Client: Which surface of the target does this binder cover? The target is a terminase from Sphingomonas sp. S-NIH.Pt15_0812, possibly just one domain, and the binder is an 87-residue minibinder.

Target sequence: MLAPITDAIDPHANRRFAREVRDAREVRDARERRWRLAQHGYYAAQAYREHCTHMLRAAEIVHWRFDLPEAAEAARAQLSLVKAIDRLMATPAPTIGALRLKQKLRKVDGGRDRWEQAIMRDEQSLTGKV

Starting binder: MSEEERELLERLKKLSDEELEEVLESLEEASRRVSEILKEAMKDELDEEEFEEFSRELDEKIKNSGSGKTAIIIGFIEEILRERKRR

Co-folded model of the target and the binder:
């Protein structure tokens, strides 16, 4: 096939190629930003849940009663953590390191079937395995 | 001193030295774990200079973010333990 000479002469082909390279870089960068946002959301939720766990322990020692406000807050923090993990799992992992984080989290709060499915999709995408 | 603070103090006075020390430890853990988790999260994203600045700013925010309640509890516990040693 003789083909490429007409592309080298066409100035619109050069602009189109440059746009295609720029667009591919933008897609990669956007995917990495989505992952970073989800990852930071997870770390913030994890840190807050740990904070609430220790605040609850202190309150239990001081008050010892059934309806501690710290217990309700710790329960809300746990739910927020699970939601943050759910969003993280739903975000395609851009790197092997990102995949390893998901694998570390797969059993949190008993785990979810959709988390296992998300991990398998990332494994397939990043390593070529099925 | 508010009535809520007075009630808190009276409850703290009923605790053993070991229970008071456990409360102090739990309050310290609440801050330390936040710092550890966030620093670990950023360690691989920042170079050394950026990480040192991040760590300094984080430590400052944690130091300044203690609620007035936490400081009151710590102060009460320290006073109680000091008074018990005097006897």
């Amino acid at each position: 096939m003789l083909a490429p000479i007409t592309d080298a002469i066409d100035p619109h082909a050069n602009r189109r190629f440059a746009r295609e390279v720029r667009d591919a870089r933008e897609v990669r960068d956007a995917r990495e930003r989505r992952w970073r946002l989800a990852q930071h959301g997870y770390y913030a939720a994890q840190a807050y849940r740990e904070h609430c766990t220790h605040m609850l322990r202190a309150a239990e020692i001081v008050h010892w009663r059934f309806d501690l406000p710290e217990a309700a807050e710790a329960a809300r923090a746990q739910l927020s953590l699970v939601k943050a993990i759910d969003r993280l799992m739903a975000t395609p992992a851009p790197t092997i390191g990102a995949l390893r984080l998901k694998q570390k989290l797969r059993k949190v709060d008993g785990g979810r079937d959709r988390w296992e499915q998300a991990i398998m999709r990332d494994e397939q995408s990043l390593t070529g395995k099925v | 001193m508010s009535e809520e603070e007075r009630e808190l103090l009276e409850r703290l006075k009923k605790l053993s030295d070991e229970e008071l020390e456990e409360v102090l430890e739990s309050l310290e853990e609440a801050s330390r774990r936040v710092s550890e988790i966030l620093k670990e999260a950023m360690k691989d994203e920042l170079d050394e200079e950026e990480f040192e600045e991040f760590s300094r700013e984080l430590d400052e925010k944690i130091k300044n973010s203690g609620s007035g309640k936490t400081a009151i509890i710590i102060g009460f516990i320290e006073e109680i333990l000091r008074e018990r040693k005097r006897r």

Consultant: It covers one face of a long target helix, from R36 to V62, and the loop just beyond, mostly using its own second helix. All structures and binding changes here are computed predictions, not experimental observations.

Client: Take E22R/V23L/A30V. Binder E22 forms a salt bridge with target R57 and touches I61, V23 meets target I61 and V62, and A30 meets target H51 and M55.

Consultant: This is expected to be a far weaker binder than the start, which remains the baseline. It cannot be placed reliably on the target. Charge repulsion at target R57 or crowding by the larger side chains could be responsible.

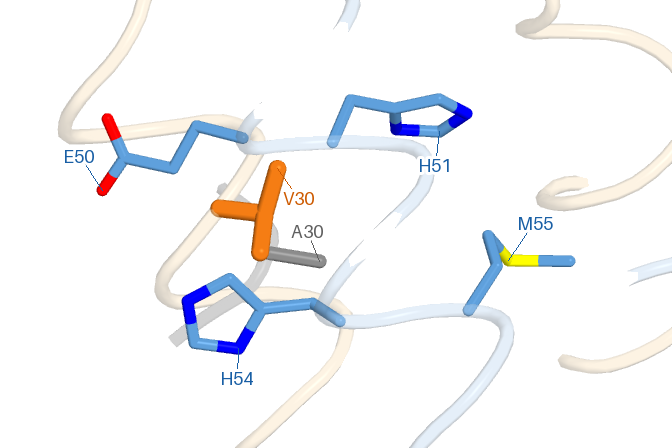
A30V beside target E50, H51, H54 and M55, with the old side chain gray, the new one orange and target residues blue. Each close-up shows one of several predicted models, with close polar atoms joined by dashes; the discussion ignores those that don't recur across predictions.

Client: What about A41K/D44P? Binder A41 rests on target Y43, while D44, in a loop, has no lasting contact.

Consultant: Predicted affinity increases, making this the baseline. K41 still meets Y43, and P44 stays off the target. Binder M42, E50 and F54 gain contacts with target Y43, R36 and H40, respectively. Proline may stiffen the loop helpfully, though neither change is isolated.

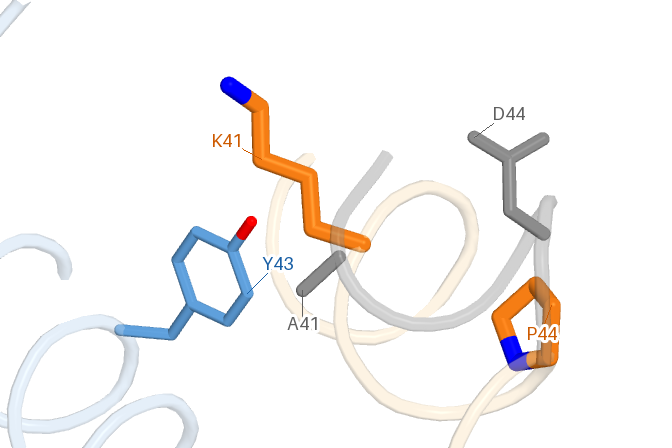
A41K/D44P with target Y43.

Client: And L46K? That loop leucine lies against target R36 and H40.

Consultant: It is predicted to strengthen binding and is carried forward. K46 makes no persistent contact, and binder E50 loses its bridge to target R36. Far away, binder E4 and E7 reach target W64, with E4 also pairing with target R65. The benefit may come from the whole binder settling differently.

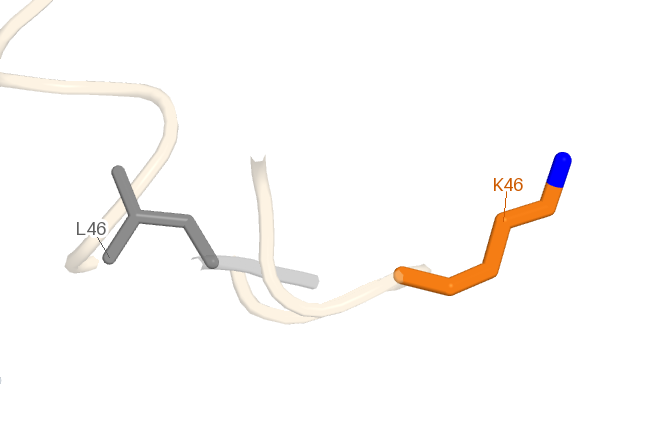
L46K, with the old binder laid onto the new pose and no target residue close enough to draw.

Client: Next is A30H/M42Q. Binder A30 now touches target H51, H54 and M55, and M42 touches target H40, Y43 and A44.

Consultant: Expect the pair to hurt badly. No dependable arrangement of the complex emerges. Histidine may be too bulky where the helices approach closely, but glutamine's part is unknown.

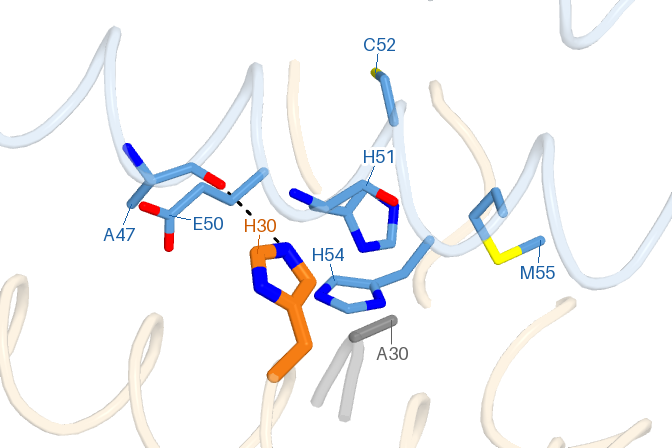
A30H among target A47, E50, H51, C52, H54 and M55.

Client: How does L15V fare? The leucine sits in a binder loop, against target V62.

Consultant: Predicted affinity decreases sharply. Valine still reaches V62, but binder V23 trades that residue for target A58, and binder E7 loses target W64. The shorter, branched side chain probably disturbs the fit around the end of the target helix.

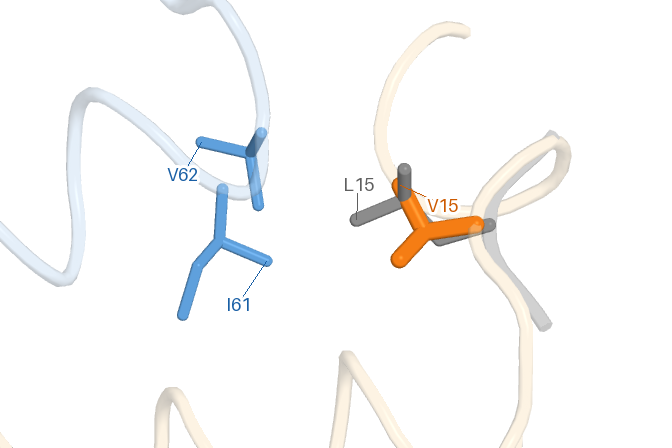
L15V near target I61 and V62.

Client: Consider S26A/K41A/M42R. Binder S26 faces target R57 and A58, K41 touches target Y43, and M42 lies on target H40, Y43 and A44.

Consultant: Together they are expected to enhance affinity, so this becomes the baseline. A26 and the restored A41 keep those contacts, while R42 has no stable partner. Binder E45 gains a hydrogen bond to target H40, and binder E50 regains target R36, although A30 loses target H51 and M55. Alanine plausibly suits the snug helical site at 26, but the credit belongs to the set.

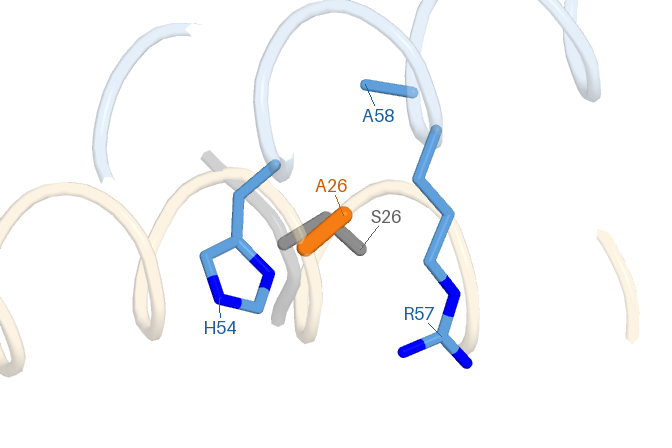
S26A with target H54, R57 and A58.

Client: What of V23L/E29K/L58Y? Binder V23 contacts target I61 and V62, E29 contacts target H54, and L58, in the third helix, covers target A44 and A47.

Consultant: A much weaker binder is expected, with no trustworthy placement. Tyrosine may not fit over those alanines. V23L is also suspect, having now appeared twice in such candidates, though never alone.

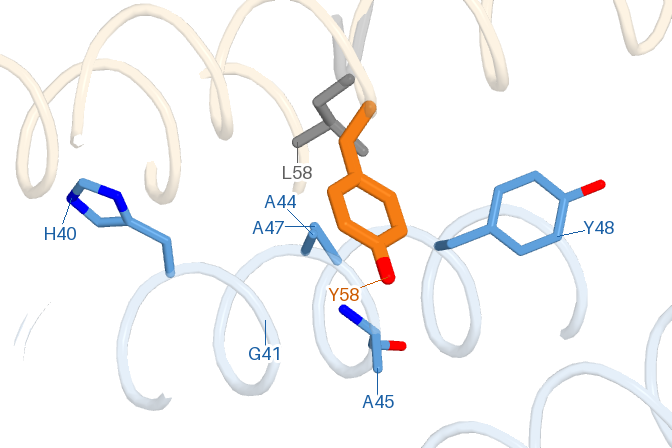
L58Y, laid onto the earlier design's pose, with target H40, G41, A44, A45, A47 and Y48.

Client: Suppose we take F54M alone. This third-helix phenylalanine lies against target H40, Y43 and A44.

Consultant: That is predicted to weaken binding. Methionine touches target L37 and H40 but leaves Y43 and A44, and binder E45 and E50 lose their polar links to the target. A broad, rigid ring seems to fill this site better than a flexible chain.

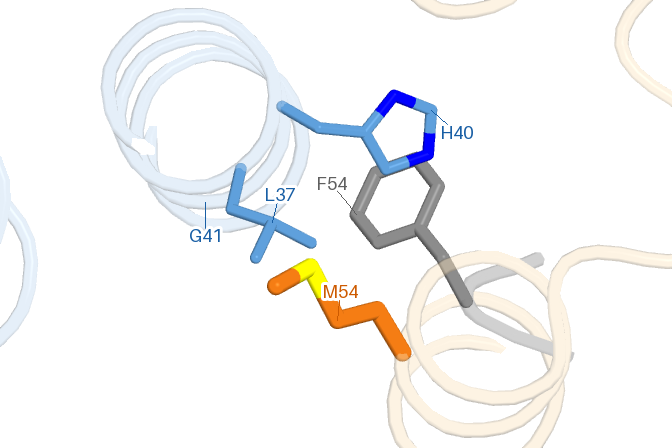
F54M, with the old binder laid onto the new pose, beside target L37, H40 and G41.

Client: And E45Q, where the loop glutamate hydrogen-bonds to target H40?

Consultant: The change is expected to reduce affinity. Glutamine keeps the hydrogen bond and also leans on H40, so the contacts don't explain it. Negative charge may be useful near target R36.

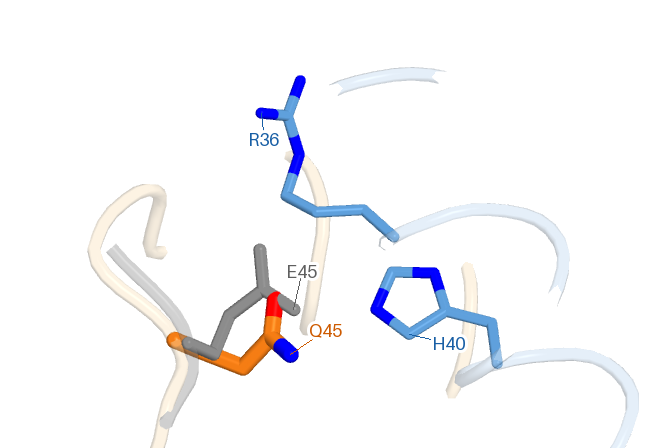
E45Q with target R36 and H40.

Client: How about R33H? Binder R33, in the second helix, forms a salt bridge with target E50.

Consultant: Here predicted affinity decreases steeply. Histidine touches and hydrogen-bonds to target H54 instead. Being shorter and mostly uncharged, it apparently cannot replace arginine's pairing with the acid.

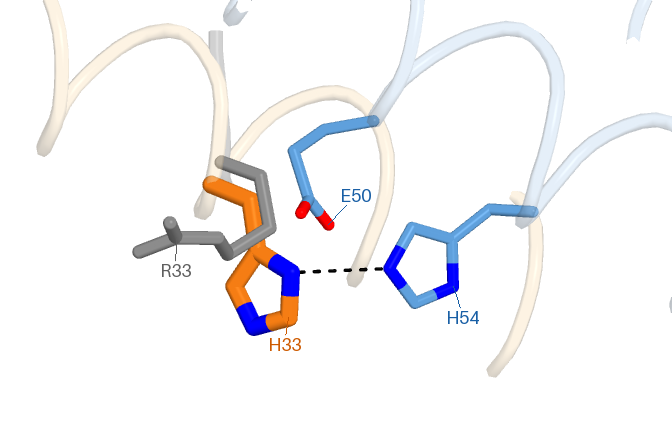
R33H near target E50 and H54.

Client: What does E40K do? The binder's glutamate only grazes target Y43.

Consultant: It is expected to hurt. Lysine finds no regular partner, and the hydrogen bond from binder E45 to target H40 disappears. The charge reversal may be unfavorable beside this arginine-rich target.

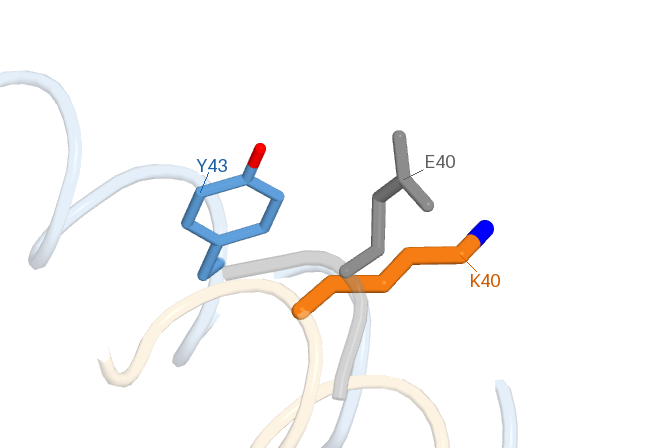
E40K with target Y43.

Client: Now L15W/A26E/E50L. Binder L15 touches target V62, A26 touches target R57 and A58, and binder E50 pairs with target R36 while touching H40.

Consultant: The combination is predicted to weaken binding greatly. The binder shifts: W15 meets target I61, E26 forms a salt bridge with target R57, and L50 meets target L37. Binder L12 and V23 lose target V62, and L27 loses target M55. The new bridge probably cannot repay the disrupted hydrophobic fit.

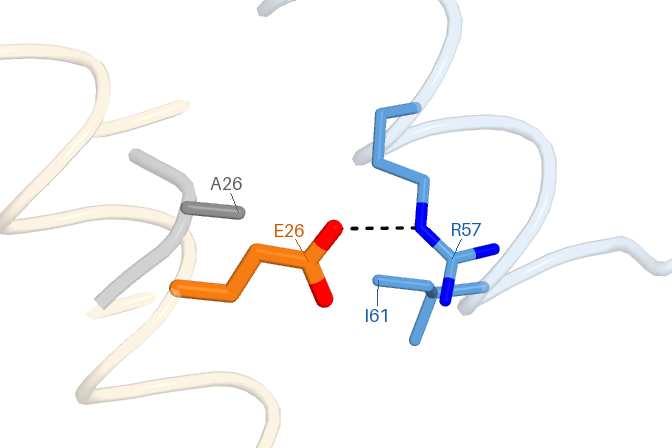
A26E, with the old binder laid onto the new pose, near target R57 and I61.

Client: What happens with L27F/A41G/E50Q? Binder L27 lies on target M55 and A58, A41 on target Y43, and binder E50 links to target R36 and H40.

Consultant: Predicted affinity is essentially unchanged, and the baseline stays. F27 keeps leucine's partners, G41 skims target H40 and Y43, and Q50 touches target L37 and hydrogen-bonds to H40. These positions may be tolerant, or gains and losses may cancel.

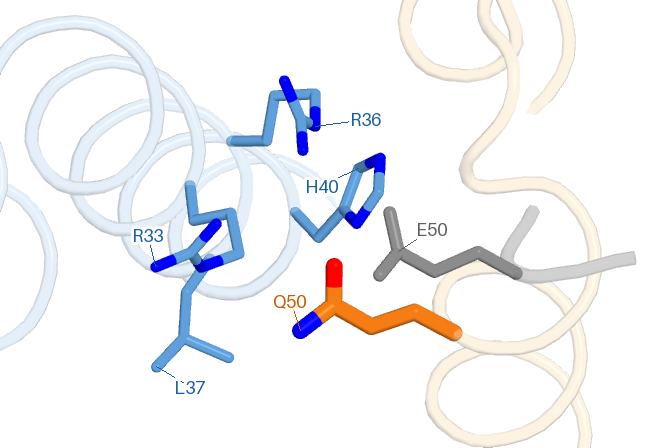
E50Q among target R33, R36, L37 and H40.

Client: Then L15V/V23I? Both binder residues touch target V62, and V23 also touches I61.

Consultant: This is expected to reduce affinity substantially. V15 loses steady contact, while I23 adds target A58, which binder A26 loses. L15V alone was already very unfavorable in the predictions, so isoleucine's own effect is unclear.

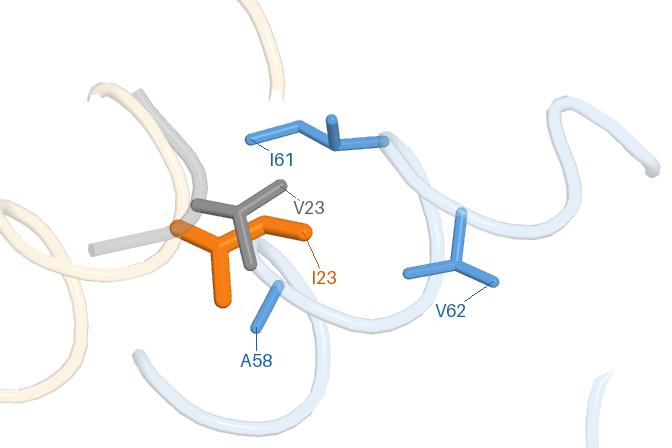
V23I with target A58, I61 and V62.

Client: And A26G, at the binder alanine facing target R57 and A58?

Consultant: A considerably weaker binder is expected. Glycine merely brushes target H54, binder L27 loses target A58, and binder R33 loses packing against target E50. Removing the methyl group likely leaves a gap and loosens the helix.

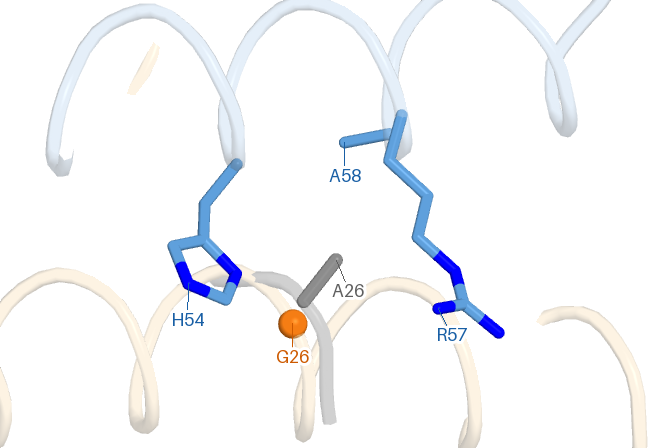
A26G beside target H54, R57 and A58.

Client: Take L15M/A30K/S65A. Binder L15 meets target V62, A30 meets target H54, and S65 touches target Y48 and hydrogen-bonds to H51.

Consultant: Predicted affinity decreases heavily, and the binder's position becomes uncertain. Every candidate enlarging A30 has gone this way, suggesting limited room, but always alongside other changes. The missing serine hydroxyl or altered L15 could also matter.

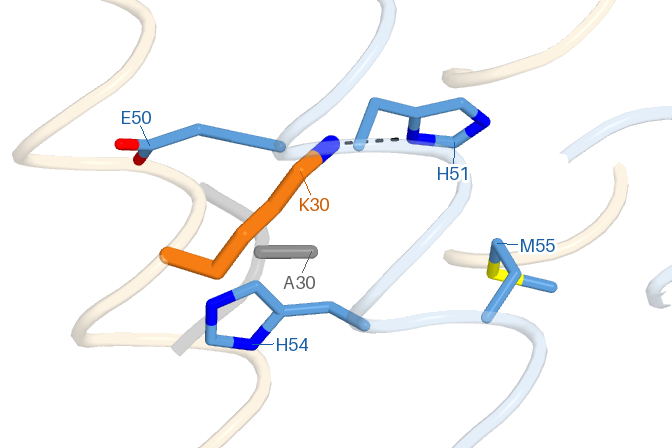
A30K with target E50, H51, H54 and M55.

Client: What about E40Q, again at the binder glutamate that skims target Y43?

Consultant: It is predicted to weaken binding. Glutamine keeps the same faint contact. Since lysine is also expected to hurt, the negative charge itself probably contributes, perhaps through longer-range attraction.

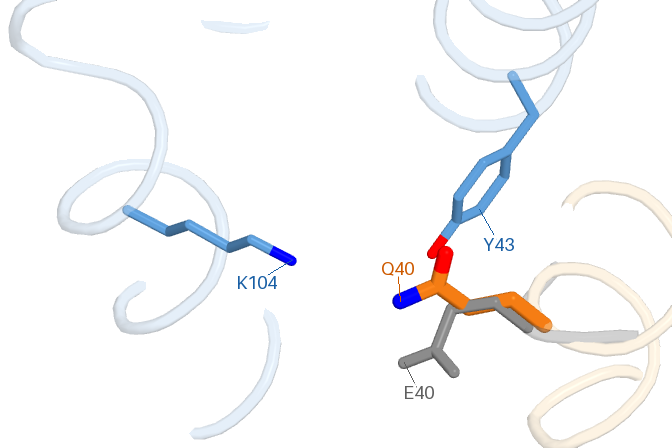
E40Q with target Y43 and K104.

Client: And I37L? Binder I37 nestles among target Y43, Q46, A47 and E50.

Consultant: Expect it to hurt severely. Leucine retains only A47, while binder V34, A41 and E45 lose their links to target A47, Y43 and H40, respectively. The two side chains are isomers, so branching shape is the likely explanation.

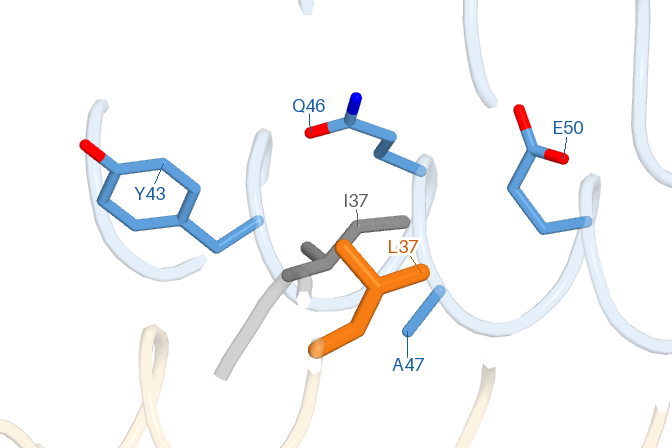
I37L among target Y43, Q46, A47 and E50.

Client: Which design is best overall?

Consultant: The one carrying S26A/M42R/D44P/L46K, with position 41 back to alanine. It is expected to be a far stronger binder than the start, and its interface is modelled with confidence.

Final binder: MSEEERELLERLKKLSDEELEEVLEALEEASRRVSEILKEARKPEKDEEEFEEFSRELDEKIKNSGSGKTAIIIGFIEEILRERKRR

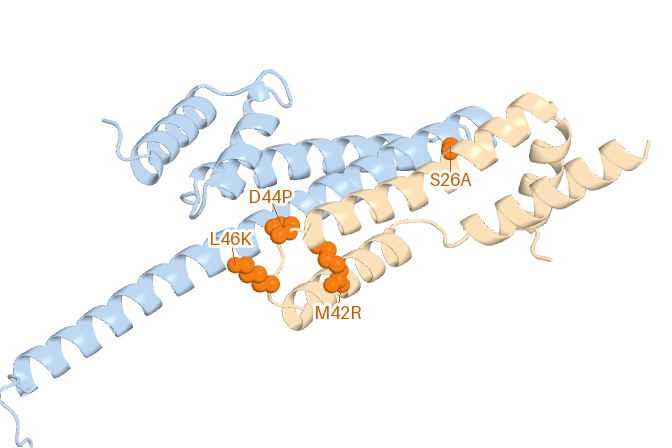
The whole final complex, with the target pale blue, the binder pale orange and side chains differing from the start as orange spheres.

Client: So what does this target want from a binder?

Consultant: The predictions favor a closely fitted hydrophobic stripe with charged edges. Binder L12, L15 and V23 gather around target V62, L27 covers target M55 and A58, isoleucine at 37 fits between target Y43 and E50, and an aromatic ring at 54 lies on target H40, Y43 and A44. Alanine suits binder position 26 and, less certainly, 30.

At the edges, they favor arginine at binder 33 against target E50, and glutamates at binder 40 and 45. In the loop, lysine is preferred to leucine at 46, while proline at 44 and arginine at 42 have support only in combination.

They argue against shortening L15, glycine at 26, removing those edge charges and, tentatively, adding bulk at 23 or 30. Even conservative swaps such as I37L can carry a large predicted cost, so shape matters as much as hydrophobicity.